Scientist: How does an antibody grip a site where exposed hydrophobic side chains, mostly on strands, lie among lysines, an arginine and acidic groups? It has to cover the greasy parts without stranding a charge. The target is a bacterial CheW-like domain-containing protein.

Target sequence: MVDNKNEVAQDTPQEEKETEEIQQFIGIQLNNEIYGIPVEKIKTIVKPLRITSIPGTSPHIMGLMNLHGEILCVVDVRILLNMGKSVPTDNSRVVVIKTAEGPVGIFCDEVIDIYDIKEKNIEATLLTLSAEISAYIQGQIQVESGLMGILDIEKLLFKQEK

Starting antibody Fv: VH: QVQLVESGPALVKPTQTLTLTCSFSGFSLSDYGMFVSWIRQPPGKALEWLALISYDDGKSYSSSLKTRLTISKDTSKSQVVLTMTNMDPVDTATYYCARVLEDDDTQLLYIDLWGRGTLVTVSS VL: QPVLTQPPSASGTPGQRVTISCSGSSSNIGNYYVSWYQQVPGTAPKLLIYGNSNRPSGVPDRFSGSKSATSASLAISGLQSEDEADYYCAARKLSPRPSLVFGGGTKLTVL

Backbone model:
């Protein structure tokens, strides 16, 4: 019936701290799992263009891609998450992430959809993820196509602080 | 001369499938950066984007209508076809086909030419 | 509910300047260019502004467009009676494949 309305008005409910804020995420598929990236971290989503490999770089660096005359690094996030190397298909996409050092592309098996999520519906990540992956997950939520882990993309991209 | 012409007008019964053909001339849908889109406008109401098909056969649909829409092209006939299933009286509208252009940086996507539109009436 | 928000109406007298706003979000106007369309009643829309501020050939320079953050604006200076029409903004939306979103339209009345 009442779901913690004990807050009484006395104080006023007022400040209703229940957030009704809607956050938008792009759902990406990596292996058979769904991950969300906040829309505000994304510059654009493109089909993979030619990616020119760079000898001597770490395995997760797929190479450089020329986007409109801007050269950006493309990263295989499956490798960063220990999920095996990405295999390009017609469904593959590059999600271009805004970073302080400039845009970085991440290679995705597929981009599924944009999701509008109420912030209060995001749950902690303790339930079903491996310890290795959950280090990069900020929360999770059930969406129509399955459970979506909200990815801390900047933590993942810069984990190489060796 | 660049033109797009929608088939119709059409009268459709509820639950039937609507098929609209856009015949165009003066450009090729196989040229880079060329798209054709369908947009509708119920009488007295706002424009509503329905679907888009690209030069490389990529397709996108309005999220609210995607289960009812299919877009396809026949490049050799310079035609794009939209089908919409399970028509309802609320789908009565003018349907436009339009040419959409994209530049290489994927940030510029706009309609540079509209067809005259075709009235589709769904009987009640 | 249109994805982009426009005032439903605007008005001005001949010779005045009128602006029409278009409010979006980071997933559309925040990352992508805006276009504007004019629709005279009974006719198909036509392109008025593309790429935020560019006018195609044949559009008078009294029409101008701008964008800031997640909002766009169409300005019409030297308002004329033939400018009475509906005006729509549109933008690309962040999505797996290219797609468009429209504003709800603004009916401009010239008094």
């Amino acid at each position: 019936m009442v779901d913690n309305k004990n807050e009484v008005a006395q104080d006023t409910p007022q400040e209703e701290k229940e957030t009704e804020e809607i956050q938008q995420f792009i759902g990406i598929q990596l292996n058979n799992e769904i991950y969300g990236i906040p829309v505000e971290k994304i510059k654009t989503i493109v089909k993979p263009l030619r990616i020119t490999s760079i000898p001597g770089t770490s395995p997760h660096i797929m190479g450089l891609m020329n986007l409109h005359g801007e050269i950006l690094c493309v990263v295989d996030v499956r490798i960063l998450l220990n999920m095996g190397k990405s295999v390009p298909t017609d469904n593959s996409r590059v999600v271009v992430i805004k970073t302080a050092e400039g845009p970085v592309g991440i290679f995705c098996d597929e981009v599924i959809d944009i999701y509008d999520i109420k912030e209060k519906n995001i749950e902690a990540t303790l339930l079903t993820l491996s310890a290795e992956i959950s280090a990069y997950i900020q929360g999770q939520i059930q969406v129509e196509s399955g459970l979506m882990g909200i990815l801390d993309i900047e933590k993942l991209l810069f984990k190489q602080e060796k | 001369q660049v033109q797009l012409v929608e088939s119709g007008p059409a009268l459709v019964k509820p639950t039937q499938t609507l098929t609209l053909t856009c015949s165009f001339s003066g450009f090729s849908l196989s040229d880079y950066g060329m798209f054709v889109s369908w947009i509708r406008q119920p009488p007295g109401k706002a424009l509503e984007w329905l679907a888009l098909i690209s030069y490389d056969d990529g397709k996108s649909y309005s999220s609210s209508l995607k289960t009812r829409l299919t877009i396809s092209k026949d490049t050799s006939k310079s035609q794009v076809v939209l089908t919409m299933t399970n028509m309802d009286p609320v789908d009565t509208a003018t349907y436009y086909c339009a040419r959409v252009l994209e530049d290489d940086d994927t940030q510029l996507l706009y309609i540079d030419l509209w067809g005259r539109g075709t009235l589709v009436t769904v009987s009640s | 509910q249109p994805v982009l928000t426009q005032p439903p109406s605007a008005s001005g007298t001949p010779g005045q300047r009128v602006t029409i706003s278009c409010s979006g979000s980071s997933s559309n106007i925040g990352n992508y260019y805006v276009s504007w369309y004019q629709q005279v009643p009974g006719t198909a829309p036509k392109l008025l502004i593309y790429g935020n501020s560019n006018r195609p050939s044949g559009v008078p320079d009294r029409f101008s467009g701008s964008k800031s953050a997640t909002s766009a604006s169409l300005a019409i200076s030297g308002l004329q009676s033939e400018d009475e029409a509906d005006y729509y903004c549109a933008a690309r939306k962040l999505s797996p494949r290219p797609s468009l979103v429209f504003g709800g339209g603004t009916k401009l009345t010239v008094l």

Colleague: All structures and binding changes here come from a model's predictions, not from measurement. Numbering runs sequentially along each chain; residues marked heavy or light are the antibody's, and the rest are the target's.

At the start, light Leu94 in CDR-L3 rests against Ile26, Val39, Ile42, Thr44 and Ile45, with light Pro96 against Val111. Heavy Asp56 pairs with Lys47, and CDR-H3 reaches His68. Each variant is compared with the template, the best design so far.

Scientist: Will heavy T106I + light S26T + light P96L let the binder engage the target more strongly?

Colleague: No, far less strongly, the model predicts. In the template, heavy Thr106 lies against His68, light Ser26 grazes Val39 and Glu40, and light Pro96 covers Val111 while its backbone hydrogen-bonds to Arg93. The variant has no reliable pose, so I can't single out a replacement.

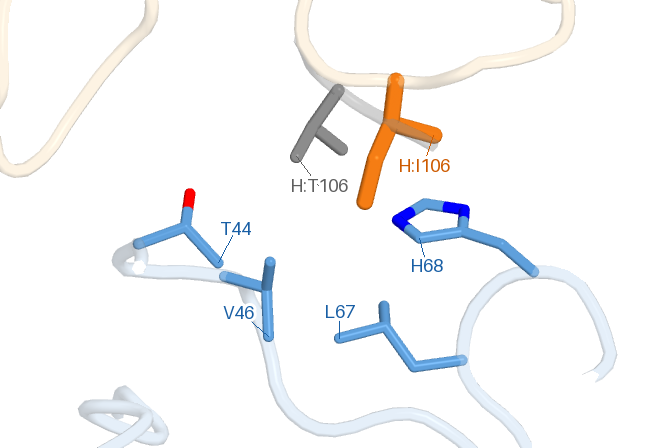
Heavy T106I laid onto the template's pose near Thr44, Val46, Leu67 and His68, with the old side chain gray, the new one orange and target residues blue. The close-ups each come from a single predicted structure, whose polar contacts are dashed; a bond that most other predictions lack is treated as absent in the text.

Scientist: With heavy G58D, is binding tightened or loosened?

Colleague: Tightened, by the look of the prediction. Heavy Gly58 in CDR-H2 has no lasting contact, whereas aspartate forms a salt bridge with Arg93. The carboxylate probably helps by giving that positive charge a partner. This becomes the template.

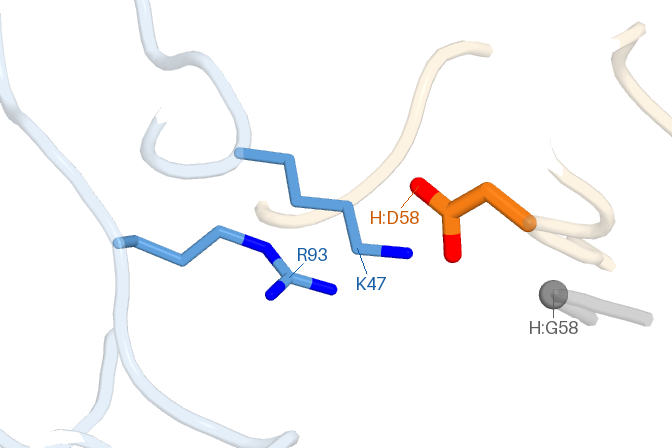
Heavy G58D with target Lys47 and Arg93.

Scientist: What would you expect from light S95G?

Colleague: Expect stronger binding, probably. Serine and glycine both merely brush Ile45, and light Asn31 loses its hydrogen bond to Lys98, so the contacts don't explain it. Glycine may let CDR-L3 bend more comfortably between light Leu94 and light Pro96. It is carried forward.

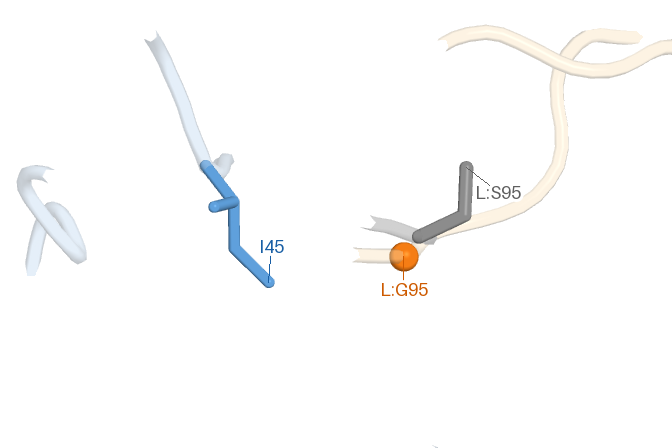
Light S95G beside target Ile45.

Scientist: Does light S26R + S27R + L94P gain or lose affinity?

Colleague: It loses a great deal of predicted affinity, and no dependable pose emerges. The CDR-L1 serines only skim the area around Gln24 and Val39, while light Leu94 fills the hydrophobic patch. Proline would shorten that reach and constrain the backbone, and the arginines add bulk and charge. Any of these could be responsible.

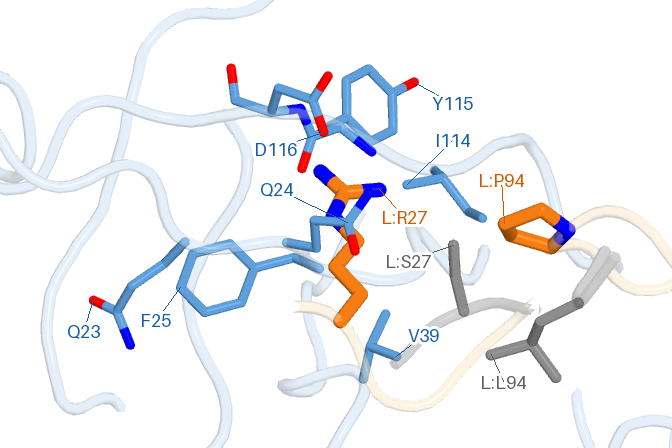
Light L94P and S27R laid onto the template's pose, with target residues including Gln24, Val39 and Ile114.

Scientist: Will heavy D56Q + light Y32V + light L94E make it engage more strongly?

Colleague: No, much less strongly in the model, which cannot place it with confidence. Glutamine removes the charge that pairs with Lys47, valine lacks the hydroxyl that light Tyr32 offers Thr44, and glutamate brings charge to leucine's greasy seat. Each is plausibly costly, but they aren't separated here.

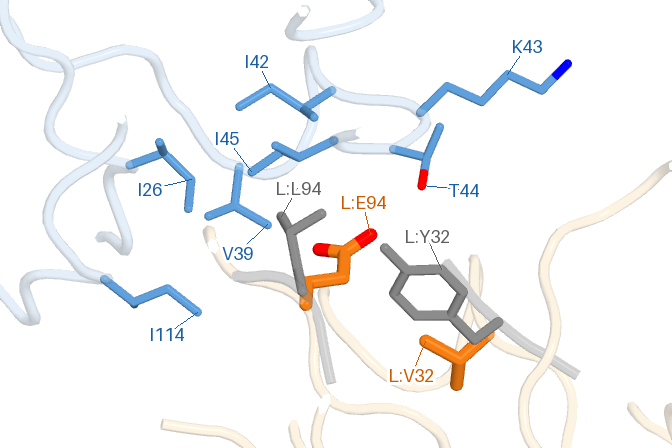
Light L94E and Y32V laid onto the template's pose, with target residues including Ile26, Val39, Ile42, Thr44 and Ile45.

Scientist: Does heavy D104P + heavy Q107L + light G95A tighten or loosen binding?

Colleague: The prediction is looser binding. Heavy Leu107 settles against Thr44 and His68, where glutamine only grazed Lys43 and Thr44, and light Asn31 regains Lys98. Heavy position 104 still just brushes His68, and light 95 Ile45. Added contact evidently isn't enough; perhaps proline or the loss of glycine restricts a loop unfavorably.

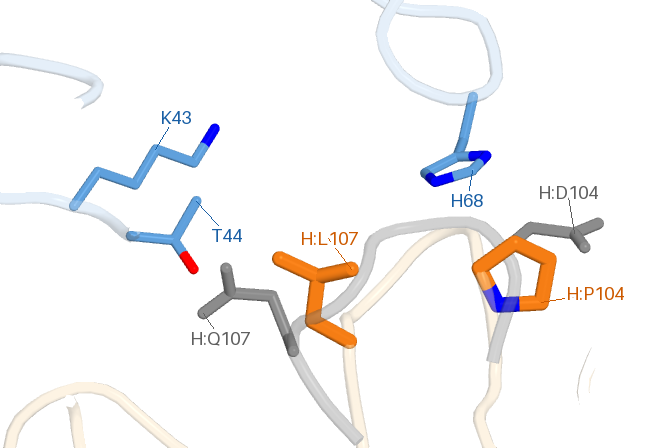
Heavy Q107L and D104P with target Lys43, Thr44 and His68.

Scientist: What should I expect from heavy Q107D?

Colleague: Expect roughly unchanged binding. Aspartate turns a glancing contact into a salt bridge with Lys43, heavy Thr106 leans on His68, and light Asn31 bonds to Lys98. The ion pair may only repay the cost of pulling water off its charges. The template stays.

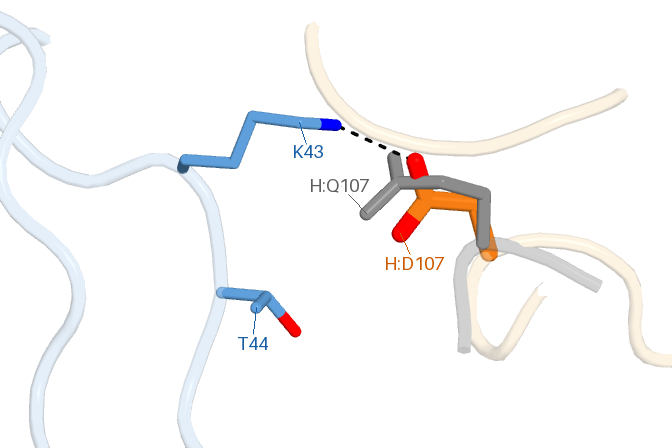
Heavy Q107D with target Lys43 and Thr44.

Scientist: Does heavy D104E + light S26T gain or lose affinity against the template?

Colleague: It gains predicted affinity. Both positions go from marginal to real contact: heavy Glu104 makes a backbone hydrogen bond to His68, and light Thr26 packs against Val39, which suits its extra methyl group. The pose also shifts, with heavy Gln107 bonding to Thr44 and heavy Tyr32 leaving His68. Neither replacement can take sole credit, and both enter the template.

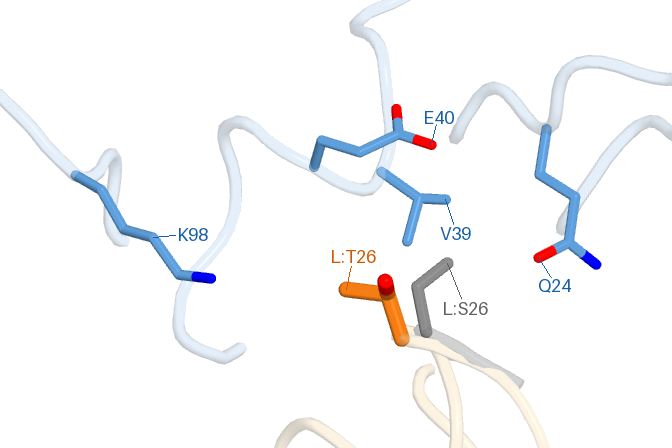
Light S26T with target Gln24, Val39, Glu40 and Lys98.

Scientist: Will heavy Q107D + light N54K strengthen engagement?

Colleague: No, it is predicted to engage about as strongly. Heavy Gln107's hydrogen bond to Thr44 goes, and aspartate finds no stable substitute. Light position 54, in CDR-L2, has no lasting contact as either residue. That bond seems dispensable here, and the template is unchanged.

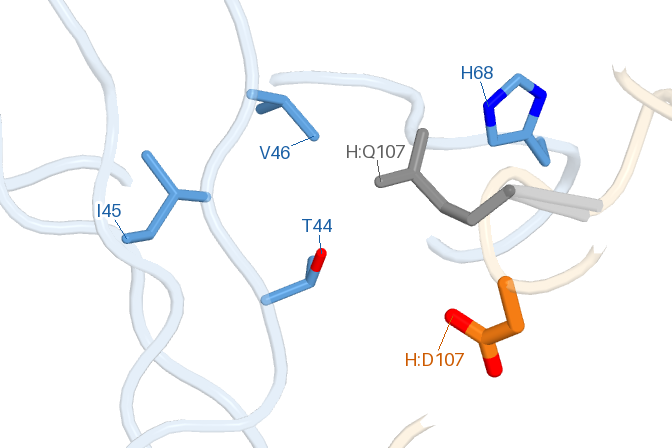
Heavy Q107D with target Thr44, Ile45, Val46 and His68.

Scientist: With light P96I, is binding tightened or loosened?

Colleague: Greatly loosened, going by the model. Isoleucine still lies against Val111, but the backbone hydrogen bond to Arg93 disappears and the pose moves. Light Thr26 loses Val39, light Ser27 loses Gln24, and light Lys93 loses Ile114. I infer that proline's ring shapes the loop in a way that hydrophobicity alone can't replace.

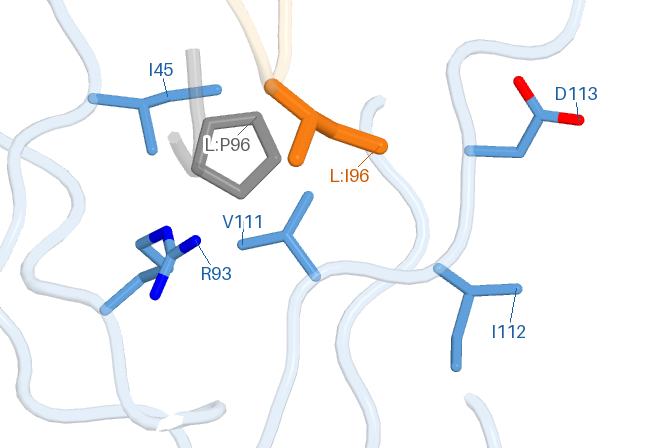
Light P96I with target Ile45, Arg93, Val111, Ile112 and Asp113.

Scientist: What would you expect if light K93Q were applied?

Colleague: Expect much the same binding. The long lysine chain lies along Ile114, which glutamine scarcely reaches. Meanwhile the pose shifts, light Pro96 meets Asp113, and heavy Asp58 recovers its bridge to Arg93, which has lapsed in the template. Gains and losses may cancel, and we keep the template.

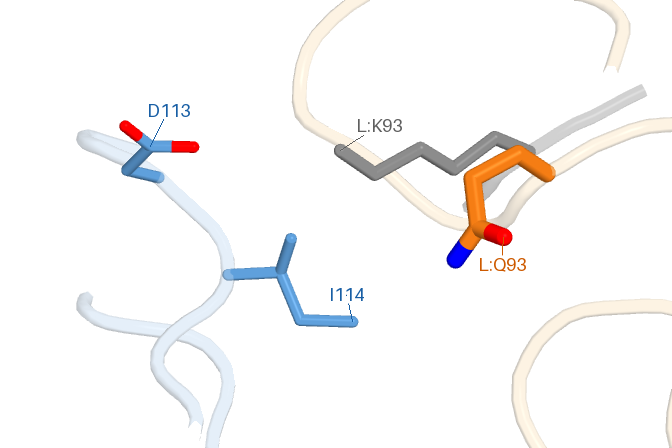
Light K93Q with target Asp113 and Ile114.

Scientist: Does heavy Q107D + heavy L108A + light K93Q gain or lose affinity?

Colleague: It gains, according to the prediction. Heavy Asp107 keeps glutamine's hydrogen bond to Thr44, packs against that residue too, and adds a backbone bond to His68. Heavy Glu102 now bonds to and rests on His68, and heavy Asp58 bridges to Arg93, while light Gln93 gives up most contact with Ile114.

Heavy position 108 has no steady contact before or after. Since heavy Q107D and light K93Q make little difference in earlier variants, alanine may let CDR-H3 settle closer, but it is never tried alone. All three join the template.

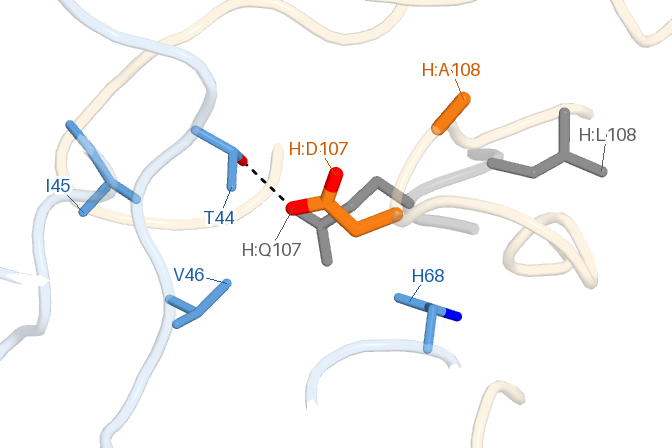
Heavy Q107D and L108A with target Thr44, Ile45, Val46 and His68.

Scientist: Will heavy D107R + light P96G let it engage more strongly?

Colleague: No, less strongly, as modelled. Arginine hydrogen-bonds to His68 but abandons Thr44, and heavy Glu102 and Thr106 lose His68. Glycine keeps the backbone bond to Arg93 without proline's packing on Val111 and Asp113. New contacts from heavy Tyr32 to His68 and light Ser25 to Gln24 apparently don't compensate. Either replacement could account for the decline.

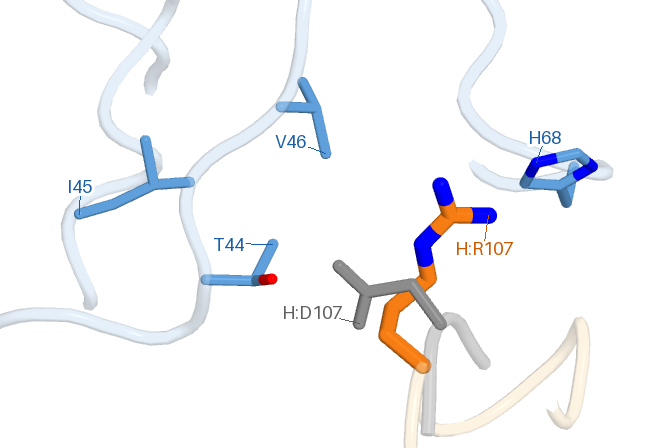
Heavy D107R with target Thr44, Ile45, Val46 and His68.

Scientist: Is binding tighter or looser with light Y32V + P96W?

Colleague: Far looser in the prediction, with no trustworthy pose. Light Tyr32 both bonds to and packs against Thr44, and valine is short and has no hydroxyl. Tryptophan puts a large ring system where compact proline meets Val111 and Asp113. Lost contact and crowding are both plausible causes.

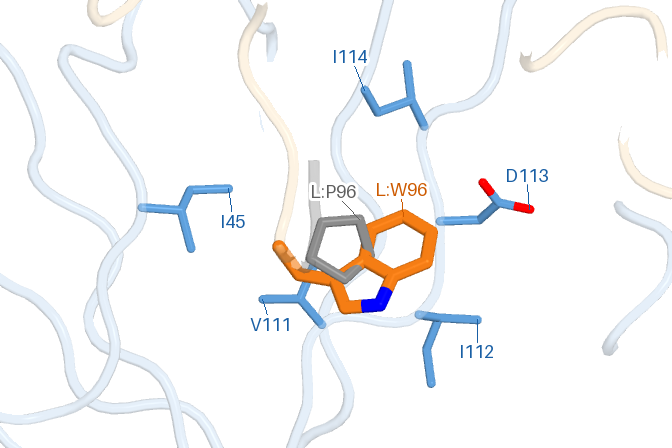
Light P96W with target Ile45, Val111, Ile112, Asp113 and Ile114.

Scientist: What would you expect from light P96D?

Colleague: Expect weaker binding, likely. Aspartate retains the backbone bond to Arg93 and the Val111 contact, but loses Asp113, possibly through charge repulsion. Heavy Asp58 also loses its bridge to Arg93. Keeping the backbone bond therefore seems insufficient without proline's shape.

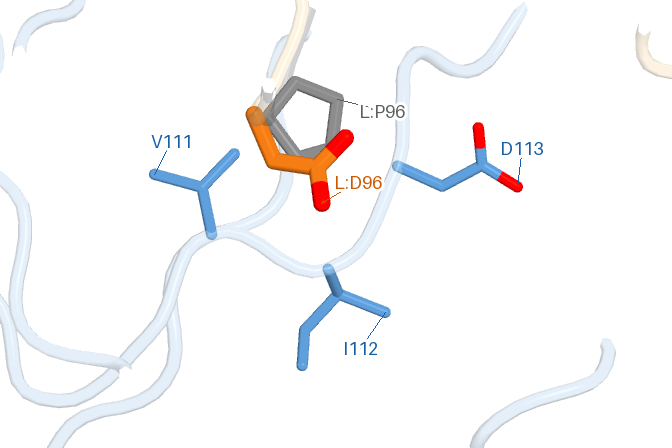
Light P96D with target Val111, Ile112 and Asp113.

Scientist: Does light S27Y gain or lose affinity?

Colleague: It loses predicted affinity. Serine's hydrogen bond to Gln24 gives way to ring packing against Gln24 and Val39, while light Leu94 loses Ile26 and Val39. The bulky tyrosine appears to win its contact at the leucine's expense.

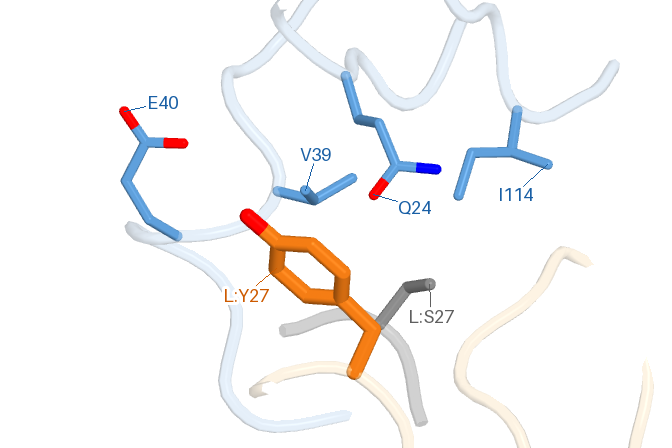
Light S27Y with target Gln24, Val39, Glu40 and Ile114.

Scientist: Will heavy E104H make the binder engage more strongly?

Colleague: No, about as strongly, the model suggests. In this template heavy Glu104 only brushes His68, as does histidine. Heavy Glu102 loses its hydrogen bond to His68 without evident cost. Position 104 seems peripheral in this pose, and the template stands.

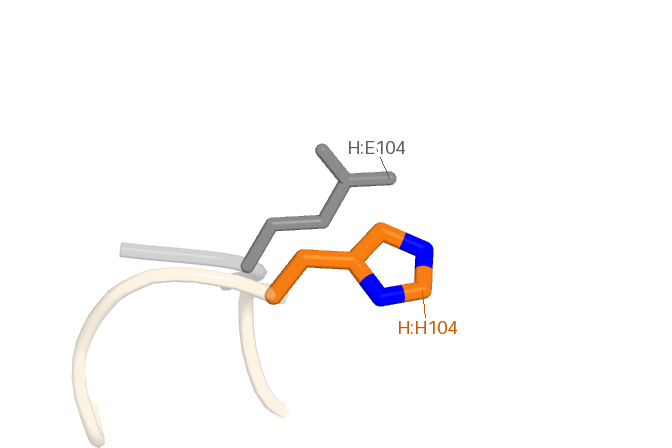
Heavy E104H, with no target residue near enough to be drawn.

Scientist: Which design is best overall?

Colleague: The one carrying heavy G58D + D104E + Q107D + L108A and light S26T + K93Q + S95G. It is predicted to bind far better than the start, with a confidently modelled interface.

Final sequences: VH: QVQLVESGPALVKPTQTLTLTCSFSGFSLSDYGMFVSWIRQPPGKALEWLALISYDDDKSYSSSLKTRLTISKDTSKSQVVLTMTNMDPVDTATYYCARVLEDEDTDALYIDLWGRGTLVTVSS VL: QPVLTQPPSASGTPGQRVTISCSGSTSNIGNYYVSWYQQVPGTAPKLLIYGNSNRPSGVPDRFSGSKSATSASLAISGLQSEDEADYYCAARQLGPRPSLVFGGGTKLTVL

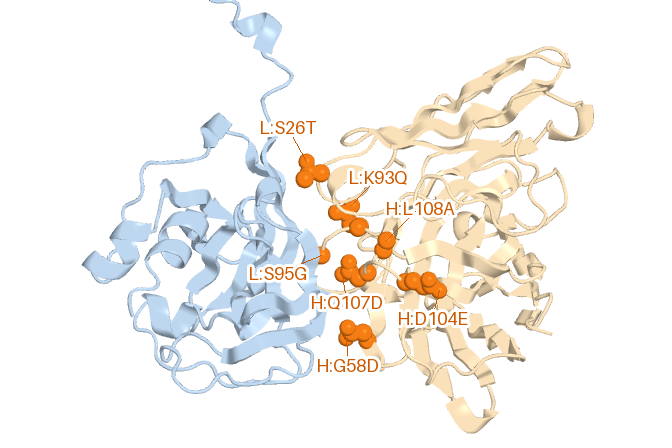
The whole final complex, with the target pale blue, the binder pale orange and side chains that differ from the start as orange spheres.

Scientist: So what does this target want from a binder?

Colleague: The predictions favor a CDR-L3 with leucine at light 94 on the patch around Ile26, Val39, Ile42 and Ile45, glycine at 95, and proline at 96 against Val111 and Asp113. Leucine's importance is inferred, since it is only replaced in combinations. In CDR-L1 they favor small hydroxyl side chains, light Thr26 on Val39 and light Ser27 bonding to Gln24, alongside light Asn31 at Ile42 and Lys98 and light Tyr32 on Thr44.

On the heavy chain, they favor aspartates at 56 and 58 facing Lys47 and Arg93. Heavy Glu102, Thr106 and Asp107 gather around His68, with heavy Asp107 also holding Thr44, though that aspartate accompanies a gain only alongside heavy Ala108 and light Gln93.

They argue against replacing light Pro96, adding bulk at light 27, or risking charge or proline at light 94. A new salt bridge or extra packing is no guarantee of improvement, especially if it displaces the contacts already there.